The target was a YkgJ family cysteine cluster protein from Pseudomonadota.

Target sequence: MTARRCGECTACCDGWLKIRIRDHDVYPGRPCPFSSAAKCSIYAERPVDPCRNFVCGWLAPTSPLPDWMRPDRSDLIFLPASFVWRTIPVDVAVAVGARPKAKARAWLEAFSRDMRRPLLLQSDGEWHAYGPPQFLREMVERISSGLDPLR

Starting minibinder sequence: LRAAREAGFSRRETREFRRFVRIYRRLLRQVERHERRSGDGFREHLRISEAEIAFLRRHARFFGPYVDEELAQ

Folding the sequences together gives this model.
């Protein structure tokens, strides 16, 4: 039973995430060599890591995102749910291109506020953190201690 | 920068430490403003550039021990 499929979306392969696929580094300006024409040319043979194990937050079966927030339409990649702060899920999202569509960003900010879920959003070369003051202070301390703020 | 002078930083290290402290203070002010304005905490956000993150992370080990002292001013 599969409610969602990527369809023509290849946003996670197009260089907006910093990942390694086989022997190819993927980052902004260097998309996956197997991504072309809104398709993965090696789809049936995708590596387990990172490709088969990656289920973006829009695609996930428990996704709270509306259909229109597919990354190629919203310019926003919602990362897989794997980050937790004090038993509270933290949402992490990365812009496709420079910034997400304004409607998508507004929706995500409202979702974070209404569901009281901390949010880390990458947009315009900056990270934006939303959450209770304790969460924000911990993020500052992690950065100043040399730790990855997205852990 | 009292902690930097007491530690004997070079001219370059003093410039870098000054930048480190400036960024860190800016972030702390954002958090403190947020704490004062709202019990909800989700109306405003903290922001930091990737270059600033990289800079803080690169220098954290060397400057970290001196930052708390400087901020206690």
């Amino acid at each position: 039973m599969t409610a969602r499929r990527c369809g023509e979306c290849t946003a996670c392969c197009d260089g907006w995430l910093k990942i390694r696929i086989r022997d190819h580094d993927v980052y902004p300006g260097r998309p996956c060599p197997f991504s072309s024409a809104a398709k993965c040319s090696i789809y049936a043979e995708r590596p387990v890591d990172p490709c088969r194990n990656f289920v973006c937050g829009w695609l996930a079966p428990t996704s709270p995102l509306p259909d229109w927030m597919r990354p190629d339409r919203s310019d926003l990649i919602f990362l897989p749910a794997s980050f937790v702060w004090r038993t509270i899920p933290v949402d992490v999202a990365v812009a496709v291109g420079a910034r997400p569509k304004a409607k998508a960003r507004a929706w995500l900010e409202a979702f974070s506020r209404d569901m009281r879920r901390p949010l880390l959003l990458q947009s315009d070369g900056e990270w934006h953190a939303y959450g209770p003051p304790q969460f924000l202070r911990e993020m500052v301390e992690r950065i100043s201690s040399g730790l990855d703020p997205l852990r | 920068l009292r902690a930097a002078r007491e530690a004997g930083f070079s001219r370059r290290e003093t410039r870098e430490f000054r930048r480190f402290v400036r960024i860190y203070r800016r972030l702390l002010r954002q958090v403190e403003r947020h704490e004062r304005r709202s019990g909800d905490g989700f109306r405003e956000h903290l922001r930091i550039s990737e270059a600033e993150i990289a800079f803080l992370r690169r220098h954290a080990r060397f400057f970290g021990p001196y930052v708390d002292e400087e901020l206690a001013q």

All structures and binding effects described here were computed, and none was measured.

The first trial combined F42Q and L56I, and predicted affinity was essentially unchanged. Binder loop residue F42 had rested against target S112, R113, R116, R117 and Y130 through P132, whereas glutamine only grazed G131. In the binder's third helix, I56 kept the contact with target I143 and added S144. Either the aromatic contacts mattered little or the edits offset each other. The starting design remained the parent sequence, the best so far and the basis for the next edit.

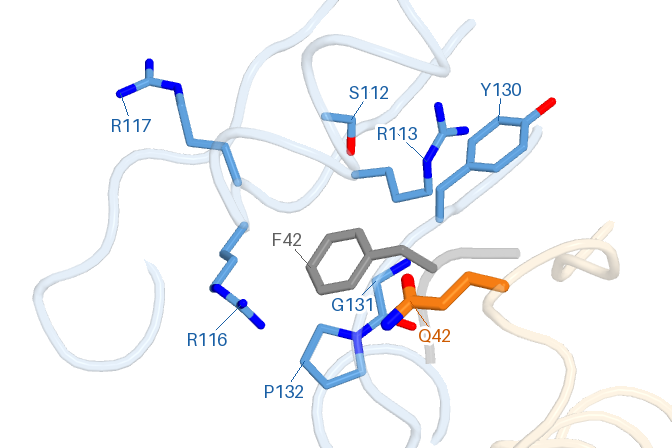
F42Q, with the old side chain in gray, the new in orange, and target residues including R116, R117 and Y130 in blue. In every panel, a dashed line is a polar contact in that particular model; only those that persist from model to model count as bonds in the text.

R43K scored level with the parent sequence and was not kept. This binder loop arginine had no stable partner, and lysine, which preserved the charge, merely brushed target Y130.

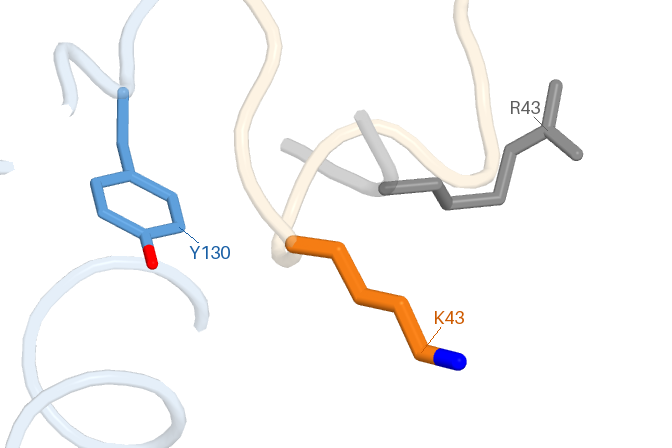
R43K beside target Y130.

With I48H, the modelled interface deteriorated sharply. I48, on the binder's strand, had paired its backbone with target W127 and laid its side chain against I143. The variant could not be placed reliably on the target, suggesting that a polar imidazole was a poor substitute for an aliphatic group here.

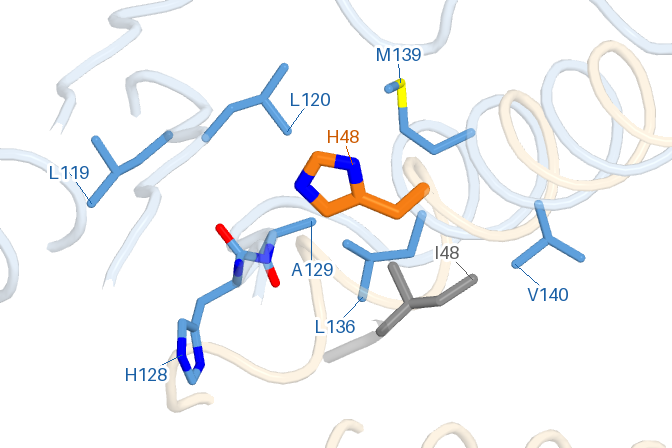
I48H overlaid on the earlier pose, with target residues including H128, A129 and M139.

E35Y scored far below the parent sequence. From the binder's second helix, E35 had touched target P133 and formed a salt bridge with R137. Tyrosine gave no dependable bound structure, plausibly because it could not supply the negative charge that complemented the arginine.

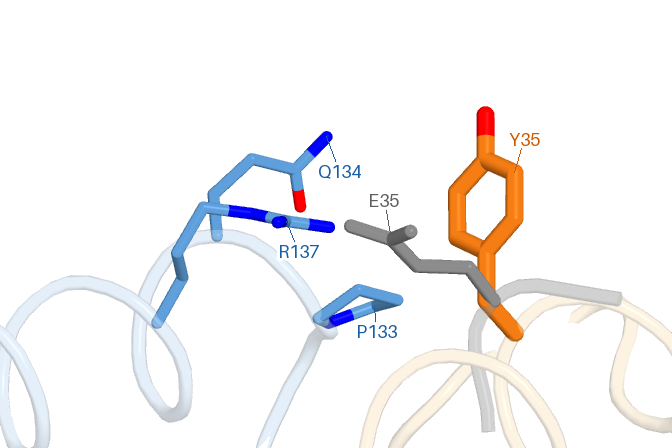
E35Y with target P133, Q134 and R137.

Predicted affinity was also much lower for L56Y. The binder's leucine had made a hydrophobic contact with target I143, and with tyrosine the binding geometry became uncertain. A hydroxyl may have been costly to bury against that nonpolar side chain.

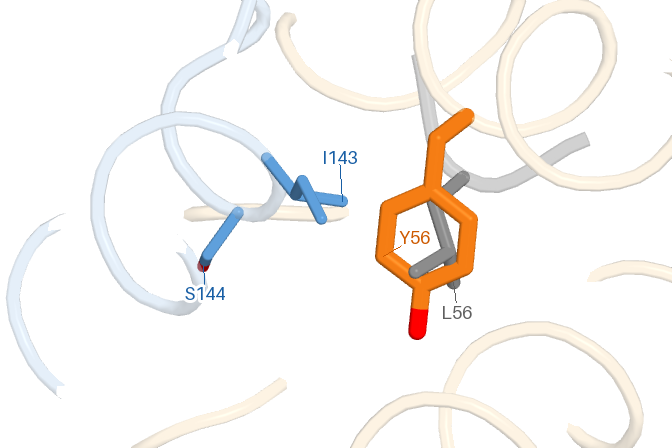
L56Y near target I143 and S144.

L56F improved the modelled interface and entered the parent sequence. The ring covered target S144 as well as I143. Elsewhere, binder F63 settled against target S144 and S145 and binder E50 against G125, while binder R57 lost its hold on G146 and L147. Phenylalanine differs from tyrosine only by the hydroxyl, so the comparison pointed to that group, rather than ring size, as the earlier liability.

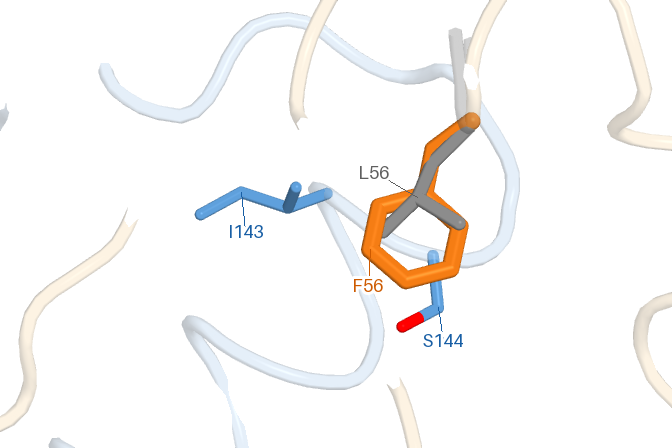
L56F near target I143 and S144.

A60I lowered predicted affinity and was discarded. Alanine in the binder's third helix had only skimmed target S144, S145 and G146. Isoleucine pressed more closely on both serines, but binder F63 lost contact with them, so the branched side chain may have disturbed the seating of the helix.

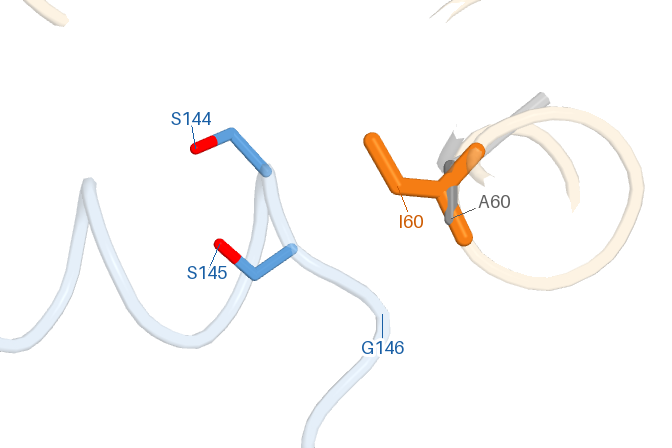
A60I with target S144, S145 and G146.

Y24F made no appreciable difference to predicted affinity. Either ring, projecting from the binder's second helix, lay against target V140 and S144, implying that the hydroxyl contributed little in this setting. Binder I53 gained a contact with target P149, while binder F63 left the serines. The parent sequence retained tyrosine.

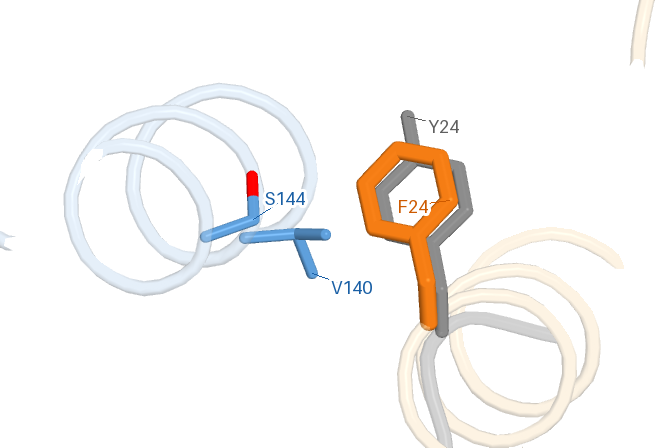
Y24F beside target V140 and S144.

The next trial, L27Q, scored far below the parent sequence. Leucine in the binder's second helix had sat against target V140, and the variant yielded no trustworthy complex. An amide there would probably give up hydrogen bonds to water without finding replacements on the valine.

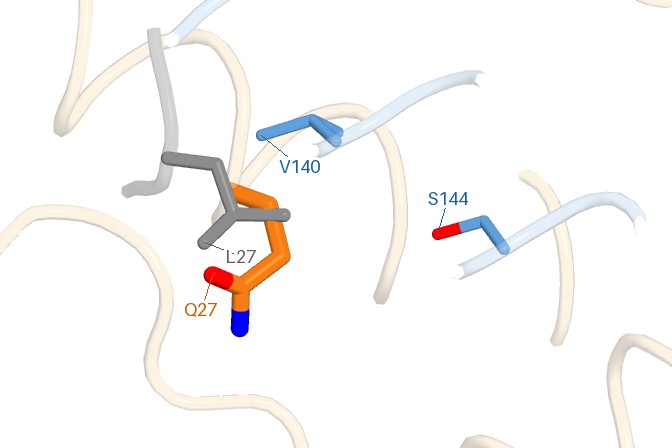
L27Q with target V140 and S144.

Predicted affinity was higher with G64R, which was carried forward. Glycine in the binder's third helix had made no lasting contact, whereas arginine formed a salt bridge with target E141 and leaned on S144. Binder Y24 also acquired a hydrogen bond to E141. These interactions apparently outweighed the loss of binder F63's contacts with target S144 and S145, and replacing a flexible glycine may also have steadied the helix.

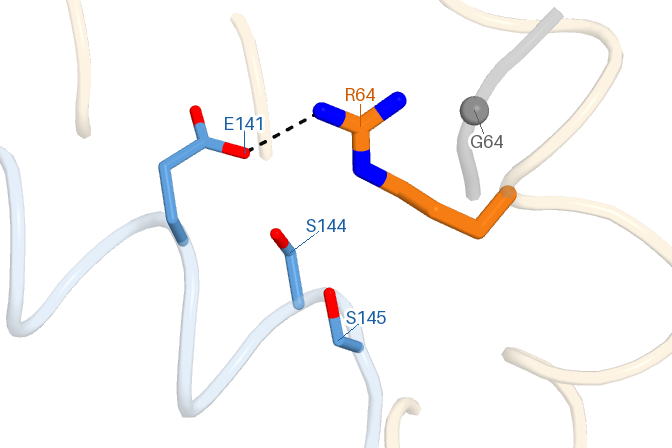
G64R with target E141, S144 and S145.

G41F left the modelled interface about as good as before and was not adopted. The binder's loop glycine had lightly touched target G131 and P132. Phenylalanine only grazed R116, apparently finding nowhere to bury its ring.

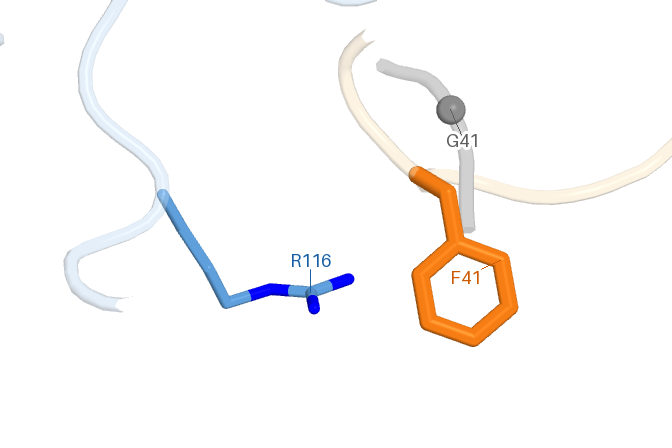
G41F near target R116.

I48V scored on a par with the parent sequence, which stayed as it was. Valine preserved both the backbone hydrogen bond to target W127 and the contact with I143. Unlike histidine, a smaller β-branched hydrocarbon seemed sufficient for this position on the binder's strand.

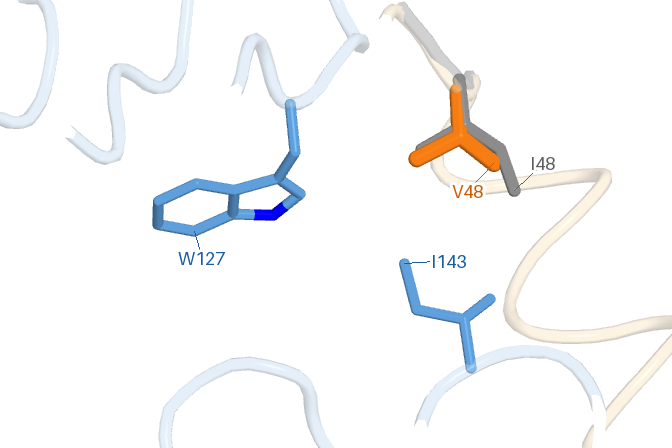
I48V with target W127 and I143.

When L27V and A60Q were made together, predicted affinity fell steeply. Binder V27 still met target V140, binder residue 60 shifted from target S145 to G146, and binder I53 gained a contact with I143. These modest changes did not explain so large a loss. Both edited positions had already proved sensitive, and neither edit could be singled out.

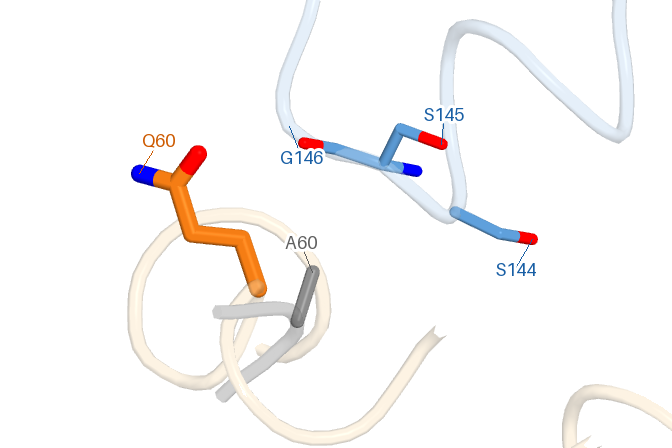
A60Q with target S144, S145 and G146.

I53R caused a large deterioration in the modelled interface. Like isoleucine, arginine in the binder's third helix lay against target W127, and it added a contact with P149 and a salt bridge with D148. However, binder Y24 lost its hydrogen bond to target E141, and binder A60 and R64 lost their packing against S145 and S144, respectively. The new ion pair may have come at the price of displacing the helix.

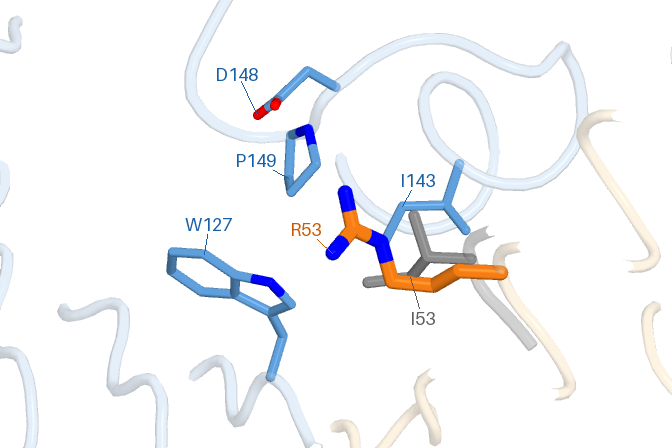
I53R among target W127, I143, D148 and P149.

E44P had little effect on predicted affinity and was set aside. The glutamate, in the loop before the binder's strand, had held no consistent contact. Proline made only a glancing one with target Y130, and a new contact between binder V31 and target P133 brought no evident benefit.

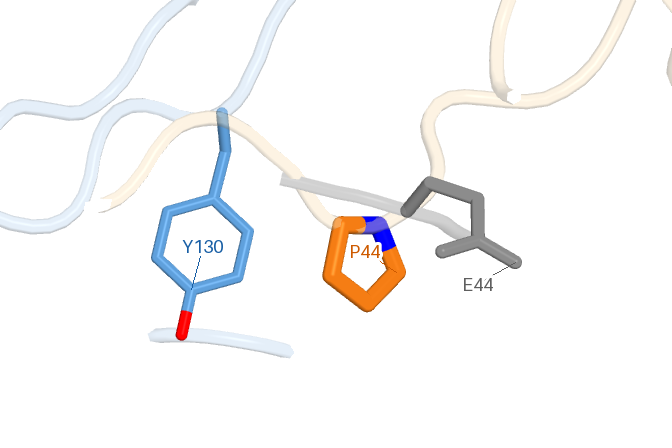
E44P beside target Y130.

H45G combined with I48V scored above the parent sequence, and both edits were kept. On the binder's strand, H45 had hydrogen-bonded to target H128 and rested against H128 and Y130. Glycine instead formed a backbone hydrogen bond with target A129. Binder V48 stayed paired with target W127 but no longer reached I143, and binder V31 gained a contact with P133. Because I48V alone had been neutral, the gain probably came from H45G, by itself or in concert with valine. Removing the histidine side chain may have let the strands pair more closely.

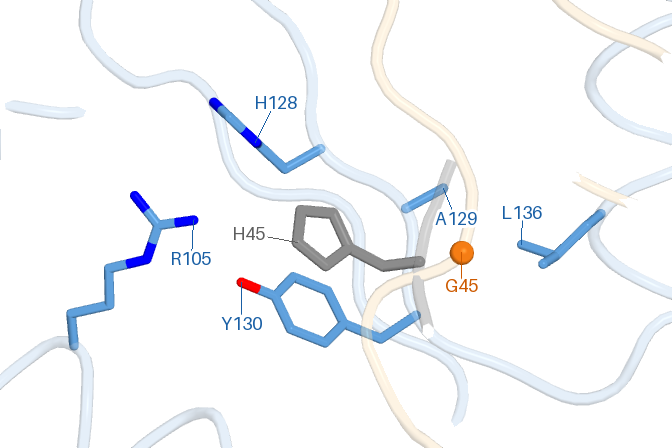
H45G with target R105, H128, A129, Y130 and L136.

The best design thus carried H45G, I48V, L56F and G64R. Its interface was modelled with confidence, and its predicted affinity was far higher than that of the starting design.

Final sequence: LRAAREAGFSRRETREFRRFVRIYRRLLRQVERHERRSGDGFREGLRVSEAEIAFFRRHARFFRPYVDEELAQ

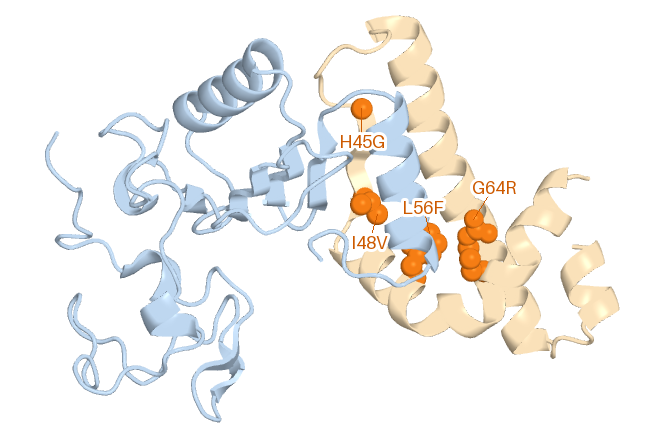
The final complex, with the target in pale blue, the binder in pale orange and the side chains that differ from the start as orange spheres.

The predictions favored a binder that paired a strand with the backbone of target W127 and A129 while covering the neighboring target helix with nonpolar side chains. On the binder's strand, this meant glycine at 45 and isoleucine or valine at 48, with L46 against target A129 and V140. On its helices, it meant an aromatic ring at 24 and leucine at 27 against target V140, isoleucine at 53 against W127, phenylalanine at 56 over I143 and S144, and a small alanine at 60 beside S145.

Complementary charges were favored around that core, notably binder E35 opposite target R137 and binder R64 opposite E141. The final model also paired binder D40, E44 and R47 with target R116, R105 and E126, respectively, although the trials did not establish a need for those bridges.

Edits in the binder loop from 41 to 44 changed predicted affinity little. The changes to avoid were polar side chains at 27 and 48, a ring hydroxyl at 56, added bulk at 60, tyrosine in place of the acid at 35, and arginine at 53, even though it offered a new salt bridge.